The binder covers a mostly helical face of an acyl carrier protein from the Terrabacteria group, where leucines and aromatic side chains lie among charged and polar ones.

Target sequence: MDYALAIKSFLEDRFLVTFDEYITEDTDLFKAGVIESKGYLNILKFLQEDLDIEMTDEDLFLNVFVSLSSIIDFIEAKKVNS

Starting minibinder, 76 residues: NLLEEARERAQDIIDYLEDEFMPEAEAEAEGGEEERVAAVEAAMEEVDPFYARLYRSFRRVLKRVERALAEEAAAQ

Computed backbone of the complex, before any changes:
């Protein structure tokens, strides 16, 4: 499965954004106002339920999933280590 | 400061979940925080155990971040 495409499509569809030169894959989605607490929970639920990725306390402590690129990096790290 | 950002985000998530799931009368009950936490967890568990697990995780994360910030302040 192409996880990068899956999460990108989820974010674009759920939050009605298009990743481009203004909102890039490195853009902090909280600071840009694209997501807030509810949106963040929706992302975590998508990761666990749709992509089958378990979230640990350590993951939540170390990683705050603020950009498309950081979420992709997290997914790839989880799939390599699982 | 990354620790402070982590604290704020964890707190924001906890606050959102409590606001979304807190039972009405229990919010102002005479019980302490432990009873309030138990009530909101039970409400979450009834809707979707995912929320209860995530709530517990973020509460542990918040305590860990607050301890780290306190240790940082003590080292000054």
């Amino acid at each position: 499965m192409d996880y990068a495409l899956a999460i990108k499509s989820f974010l674009e569809d759920r939050f009605l954004v298009t990743f481009d030169e203004y909102i890039t894959e490195d853009t902090d989605l909280f600071k840009a106002g694209v997501i807030e607490s509810k949106g963040y929970l929706n992302i975590l639920k998508f990761l666990q339920e749709d992509l089958d990725i378990e979230m640990t306390d350590e993951d939540l402590f170390l990683n705050v999933f603020v950009s498309l690129s950081s979420i992709i990096d997290f997914i790839e790290a989880k799939k390599v280590n699982s | 400061n990354l620790l402070e950002e982590a604290r704020e985000r964890a707190q924001d998530i906890i606050d959102y979940l409590e606001d979304e799931f807190m039972p009405e009368a229990e919010a102002e009950a005479e019980g302490g925080e432990e009873e309030r936490v138990a009530a909101v967890e039970a409400a979450m568990e009834e809707v979707d155990p995912f929320y209860a697990r995530l709530y517990r995780s973020f509460r542990r994360v918040l305590k860990r971040v607050e301890r780290a910030l306190a240790e940082e302040a003590a080292a000054q």

Binder helix 1 lies against target Phe30, Ser37, Lys38, Tyr40 and Leu41, while helix 3 runs from target Leu44 and Lys45 to Asp57, Leu60 and Phe61. All structures and outcomes here come from comparing computed models, not from measurement. Each mutant is made from the best design so far, the incumbent, and judged against it.

## Mutant 1

Problem: Is Ser57Phe good or bad for predicted binding?

Solution: Bad, so the starting design stays. On helix 3, serine hydrogen-bonds to target Asp57. Phenylalanine instead rests against target Asp57, Leu60 and Phe61, while binder Phe58 loses target Leu44 and Leu60. New hydrogen bonds elsewhere apparently cannot repay these losses.

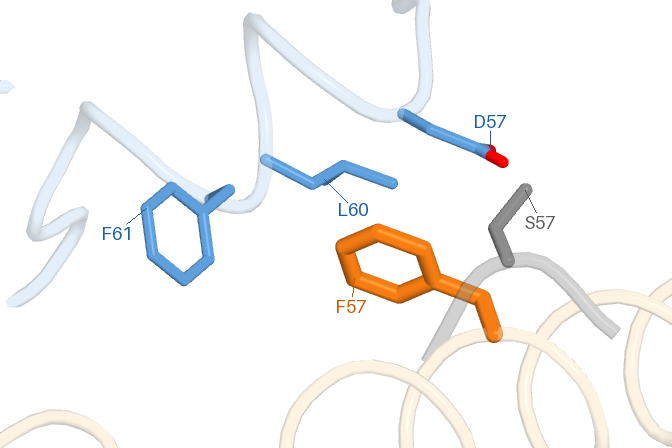
Ser57Phe, with the old side chain gray, the new one orange, and target Asp57, Leu60 and Phe61 blue. In every panel, a dashed line is a polar contact in that particular model; the discussion ignores those that don't recur across predictions.

## Mutant 2

Problem: Is Arg9Met predicted to improve on the incumbent?

Solution: No, it is roughly equal and is not kept. On helix 1, methionine retains arginine's contact with target Phe30 and adds Tyr40 and Val64, without evident benefit.

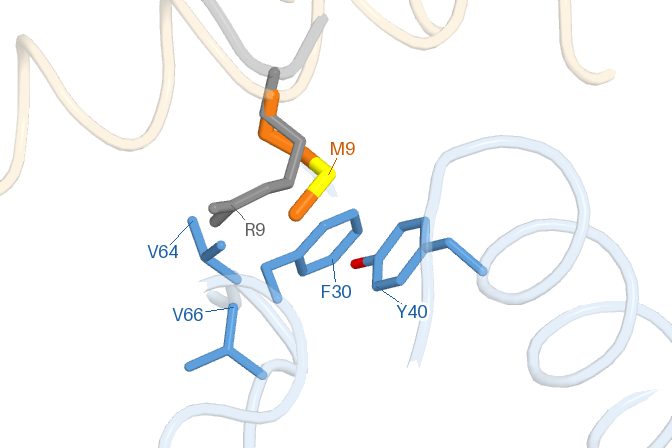
Arg9Met beside target Phe30, Tyr40, Val64 and Val66.

## Mutant 3

Problem: Is modelled binding better, worse or the same with Arg60Trp?

Solution: The same, so arginine stays. Its salt bridge from helix 3 to target Asp57 gives way to tryptophan packing, and binder Arg64 loses its bridge to target Glu58. New hydrogen bonds to target Ser37 and Met55 may compensate.

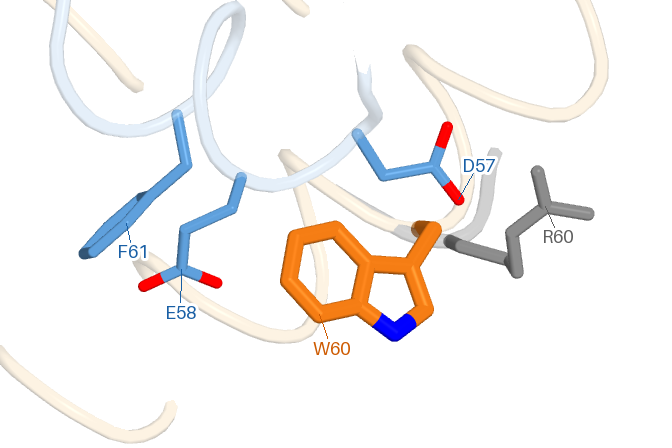
Arg60Trp with target Asp57, Glu58 and Phe61.

## Mutant 4

Problem: Does Phe50Ile diminish predicted binding?

Solution: No, it is about unchanged, and the incumbent stands. On helix 3, phenylalanine meets target Leu44, Lys45 and Gln48. Isoleucine exchanges Leu44 for Glu49, suggesting that a smaller hydrophobic group can serve here.

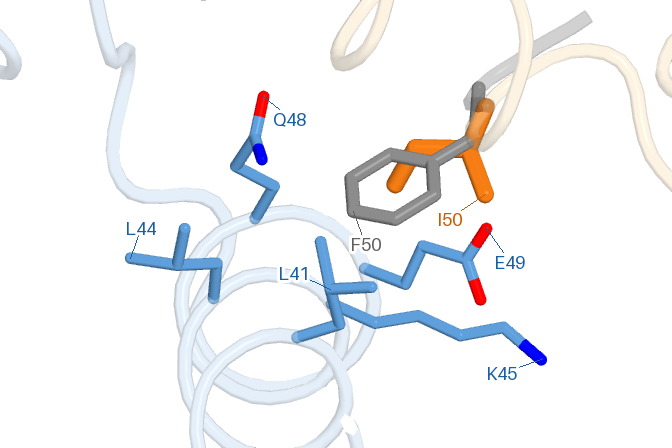
Phe50Ile with target Leu44, Lys45, Gln48 and Glu49.

## Mutant 5

Problem: What is the computed verdict on Arg9Leu?

Solution: Neutral, so arginine remains. Like methionine, leucine keeps target Phe30 and adds Tyr40 and Val64. Touching more residues does not by itself make a better design.

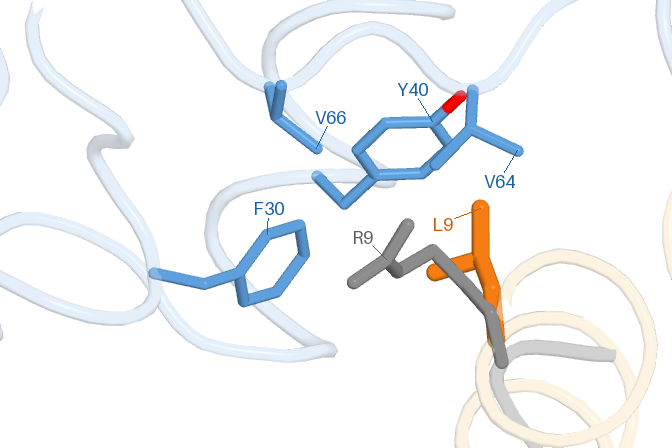
Arg9Leu beside target Phe30, Tyr40, Val64 and Val66.

## Mutant 6

Problem: Can Arg53Tyr with Val65Phe be expected to benefit binding?

Solution: Yes, the pair is predicted to be beneficial, and both helix 3 mutations are carried forward. Binder Arg53 only grazes target Gln48, whereas tyrosine hydrogen-bonds to the backbone of target Met55. Binder Phe65 keeps valine's partner, target Phe61, and offers it an aromatic ring. Either change could be responsible.

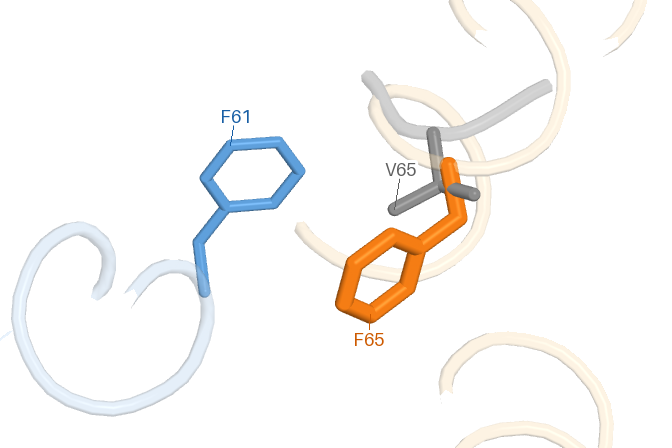
Val65Phe beside target Phe61.

## Mutant 7

Problem: Is Ser57Asp good or bad for modelled binding?

Solution: Bad, and serine stays. The new aspartate touches target Asp57 without serine's hydrogen bond. Phenylalanine also forfeits that bond, suggesting a shared cause, perhaps compounded here by neighboring negative charges.

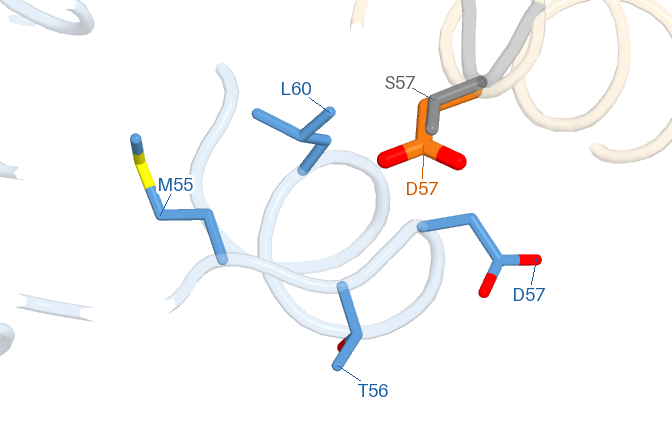
Ser57Asp with target Met55, Thr56, Asp57 and Leu60.

## Mutant 8

Problem: Is Val61Tyr predicted to be an improvement?

Solution: No, it is a large step backward and is dropped. Valine on helix 3 nestles among target Asp57, Leu60 and Phe61, but tyrosine retains only Phe61. Its long ring probably cannot fit where the compact valine sits.

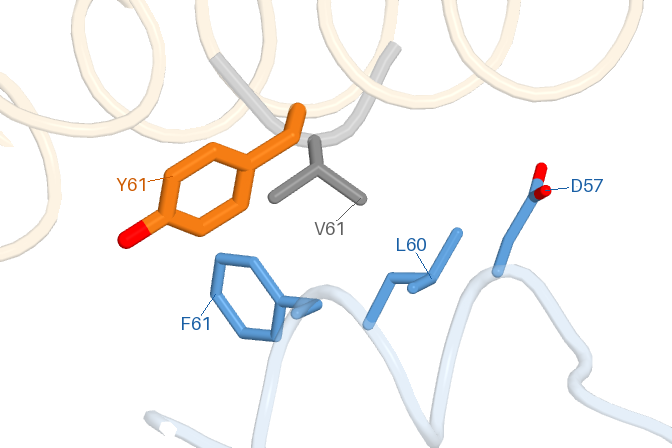
Val61Tyr with target Asp57, Leu60 and Phe61.

## Mutant 9

Problem: Is predicted binding better, worse or the same with Phe58Trp and Arg60Gln?

Solution: Far worse, so neither is kept. On helix 3, Phe58 contacts target Leu44 and Leu60, and tryptophan trades Leu44 for Tyr40. Glutamine loses arginine's salt bridge to target Asp57. Because Arg60Trp tolerates losing that bridge, suspicion falls on the bulkier ring at 58, though its effect is not isolated.

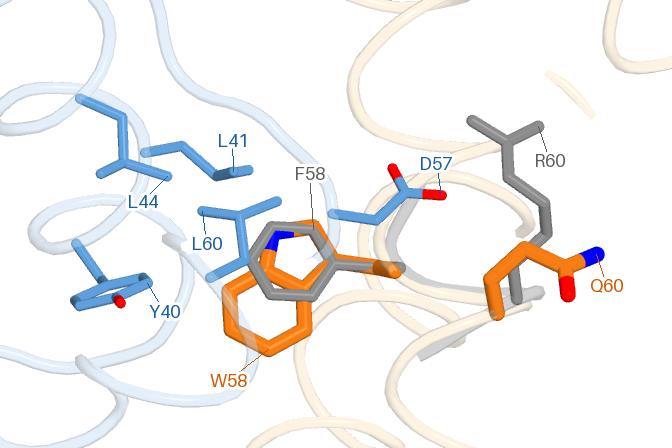
Phe58Trp and Arg60Gln with target Tyr40, Leu44, Asp57 and Leu60.

## Mutant 10

Problem: Is computed binding diminished by Met44Ala?

Solution: No, it is about the same, and methionine stays. Neither side chain at this helix 2 position makes lasting contact with the target, which probably explains the indifference.

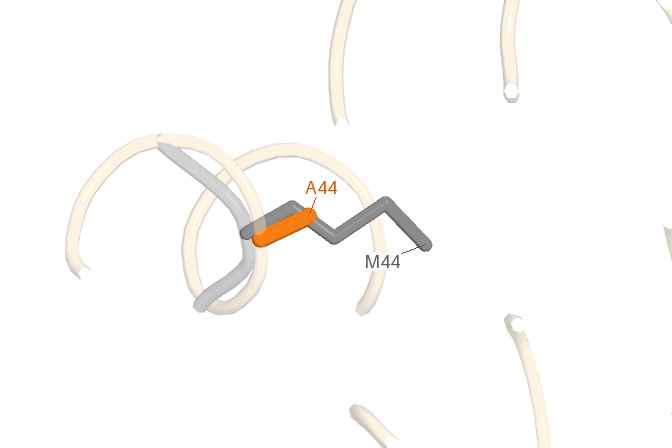
Met44Ala, with no target residue near enough to draw.

## Mutant 11

Problem: What is the verdict on Leu17Val?

Solution: Unfavorable, with weaker predicted binding, so leucine remains. From helix 1 it sits against target Leu41, which the shorter valine scarcely reaches. Binder Tyr51 picks up target Leu41, Asn42 and Lys45, apparently without making up the loss.

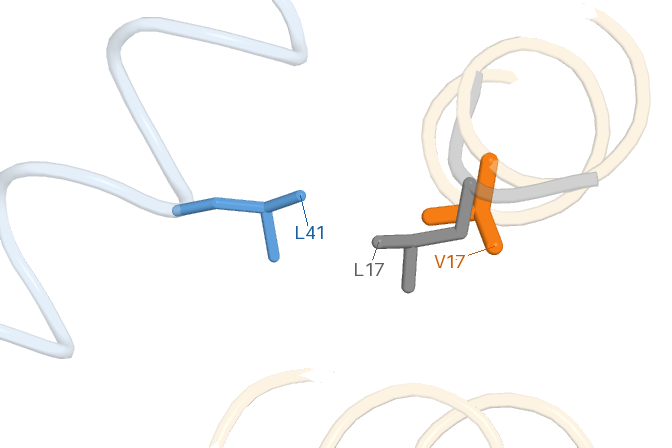
Leu17Val beside target Leu41.

## Mutant 12

Problem: Can Ala10Val be regarded as beneficial for modelled binding?

Solution: Yes, and this mutant becomes the incumbent. Alanine on helix 1 has no consistent partner, while valine reaches target Val64. Binder Ala6 also gains target Val64 and Phe65, and binder Glu5 gains target Phe65. The added hydrophobic bulk seems to settle the helix against this target loop.

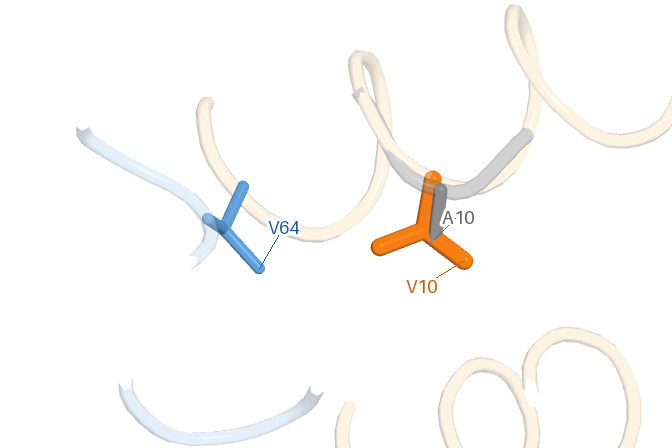
Ala10Val beside target Val64.

## Mutant 13

Problem: Is Glu8Arg predicted to improve on the incumbent?

Solution: Yes, it is an improvement and is carried forward. Neither residue at this helix 1 position steadily touches the target. Elsewhere, binder Leu2 gains target Phe65, and binder Glu5 loses a salt bridge to target Lys31. The contacts give no clear explanation, although a less negative binder may suit this acidic target.

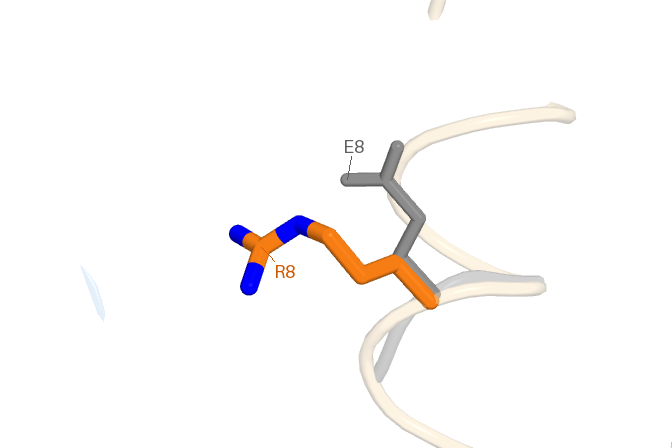
Glu8Arg, with no target residue near enough to draw.

## Mutant 14

Problem: Do Tyr53Arg and Phe65Val leave computed binding better, worse or the same?

Solution: Worse, so both reversions are dropped. Arginine loses tyrosine's hydrogen bond to the target Met55 backbone, and valine keeps target Phe61 but loses Val64. Binder Ala6 and Val10 also leave target Val64. This supports the earlier pair without separating its members.

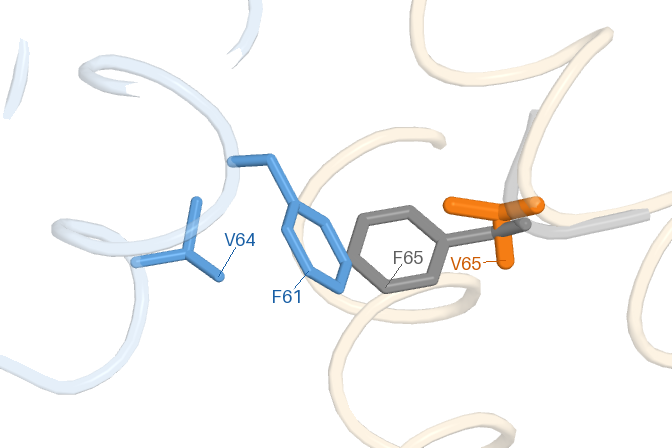
Phe65Val with target Phe61 and Val64.

## Mutant 15

Problem: Is predicted binding diminished by Ala6Ile with Leu54Ala?

Solution: Yes, greatly, and the incumbent stands. On helix 1, isoleucine adds target Phe61 to alanine's partners, target Val64 and Phe65, but binder Val10 loses Val64. On helix 3, shortening Leu54 gives up target Leu44 and leaves only a glancing contact with Leu41. A cavity at 54, crowding at 6, or both could be responsible.

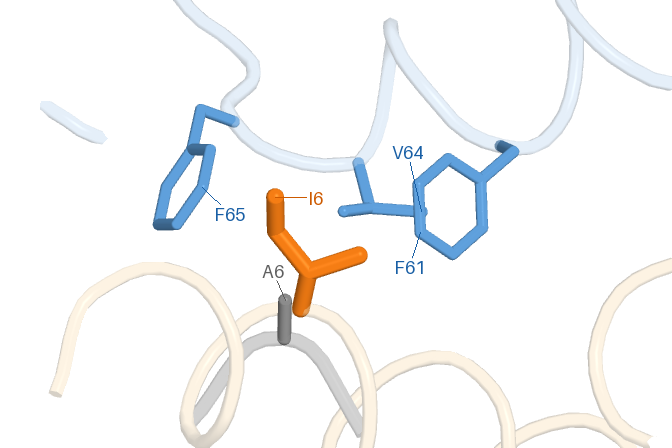
Ala6Ile with target Phe61, Val64 and Phe65.

## Mutant 16

Problem: What is the verdict on Ile13Asn with Leu17Lys?

Solution: Very unfavorable, with far weaker predicted binding, so neither is kept. In the incumbent, helix 1 sets Ile13 against target Ser37, Tyr40 and Leu41, and Leu17 against Leu41. The mutant cannot be placed reliably on the target, so its contacts are unknown. Polar and charged groups probably suit this largely hydrophobic patch poorly.

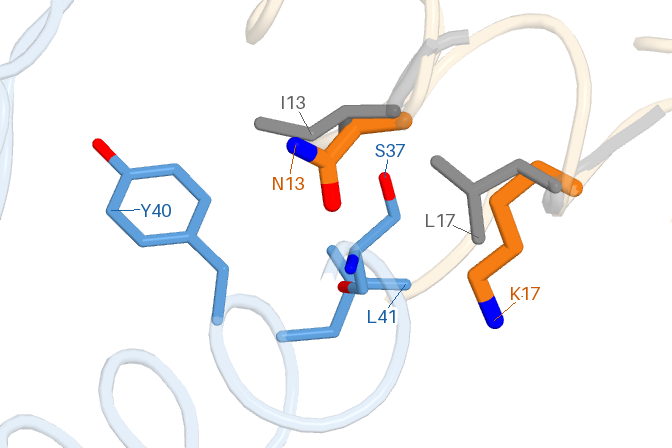
Ile13Asn and Leu17Lys with target Ser37, Tyr40 and Leu41.

## Mutant 17

Problem: Can Leu17Ile with Leu54Val be expected to benefit binding?

Solution: No, the pair is predicted to be strongly detrimental, and both leucines stay. Isoleucine still meets target Leu41, but valine only brushes target Leu41 and Leu44, and binder Phe50 loses target Met55. Lost reach at 54 is a plausible cause, though both replacements also branch near the backbone, which helices favor less.

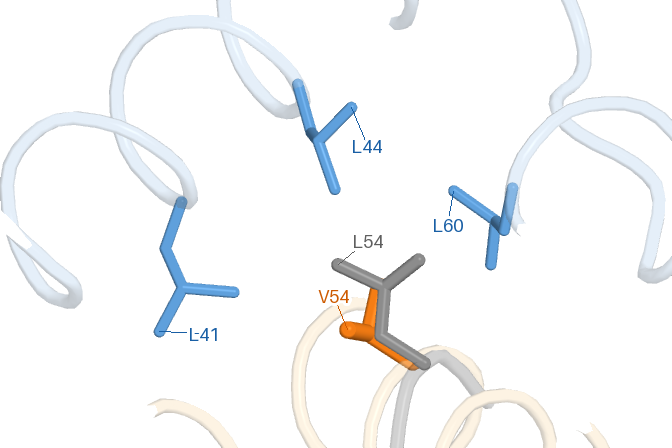
Leu54Val with target Leu41, Leu44 and Leu60.

## Mutant 18

Problem: Are Leu54Ala and Phe65Thr together good or bad for predicted binding?

Solution: Bad, and neither is adopted. Alanine again gives up target Leu44, while threonine keeps target Phe61 but loses Val64. Both remove hydrophobic surface, so either may contribute.

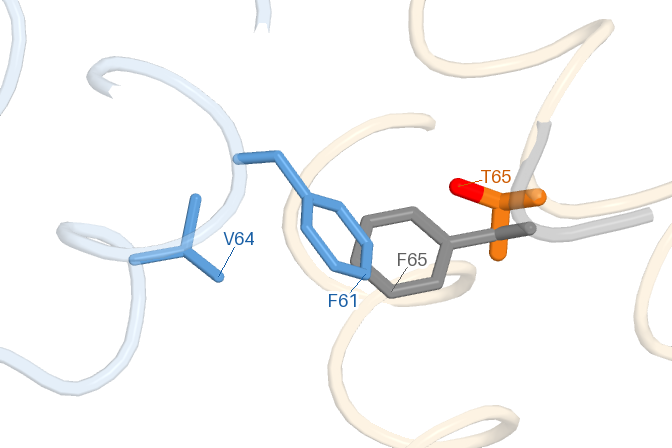
Phe65Thr with target Phe61 and Val64.

## Mutant 19

Problem: Is Glu46Pro with Phe65Val predicted to be an improvement?

Solution: No, it is a step backward, and the incumbent stays. Position 46 on helix 2 has no stable target contact before or after. Valine keeps target Phe61 but loses target Val64, which binder Ala6 and Val10 also leave. That loss recurs whenever binder Phe65 shrinks, hinting that the ring matters, although proline may also disturb its helix.

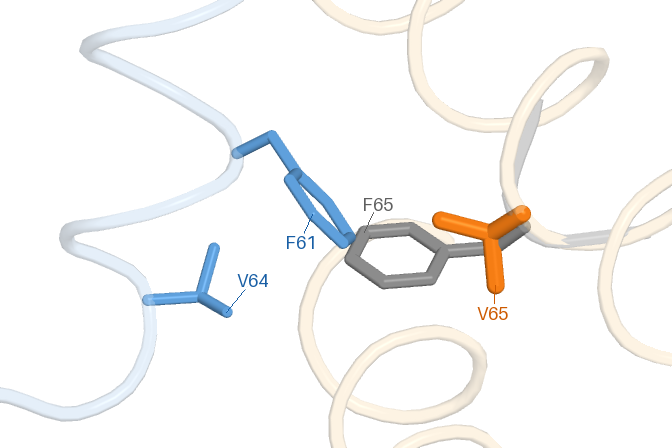
Phe65Val beside target Phe61 and Val64.

## The resulting design

The best design is mutant 13, which carries Glu8Arg, Ala10Val, Arg53Tyr and Val65Phe. It is predicted to bind far better than the start, and its interface is modelled with confidence.

Final sequence: NLLEEARRRVQDIIDYLEDEFMPEAEAEAEGGEEERVAAVEAAMEEVDPFYAYLYRSFRRVLKRFERALAEEAAAQ

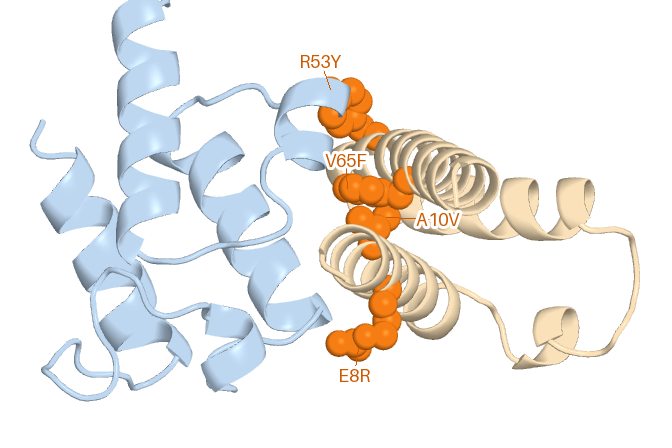
The final complex, with the target pale blue, the binder pale orange, and side chains that differ from the start as orange spheres.

## What this target wants

The predictions favor closely fitted hydrophobic side chains at the center. Binder Ile13 and Leu17 cover target Leu41, binder Leu54 and Phe58 cover target Leu44, and a compact Val61 sits beside target Asp57 and Phe61. Single mutations support positions 17 and 61, while the evidence for 13, 54 and 58 comes from pairs.

Around that center, they favor a small hydrogen-bonding serine at 57 for target Asp57 and valine at 10 for target Val64. Tyrosine at 53, bonded to the target Met55 backbone, is favored together with phenylalanine at 65, against target Phe61 and Val64. Arginine is preferred to glutamate at 8 despite having no steady partner. Binder positions 9, 44, 50 and 60 tolerate the single replacements tried, without gain.

The predictions argue against shortening binder Leu17, placing a large ring at 61, or giving up the hydrogen bond at 57. Less directly, they also disfavor polar residues at 13 and 17, tryptophan at 58, and smaller side chains at 54 and 65.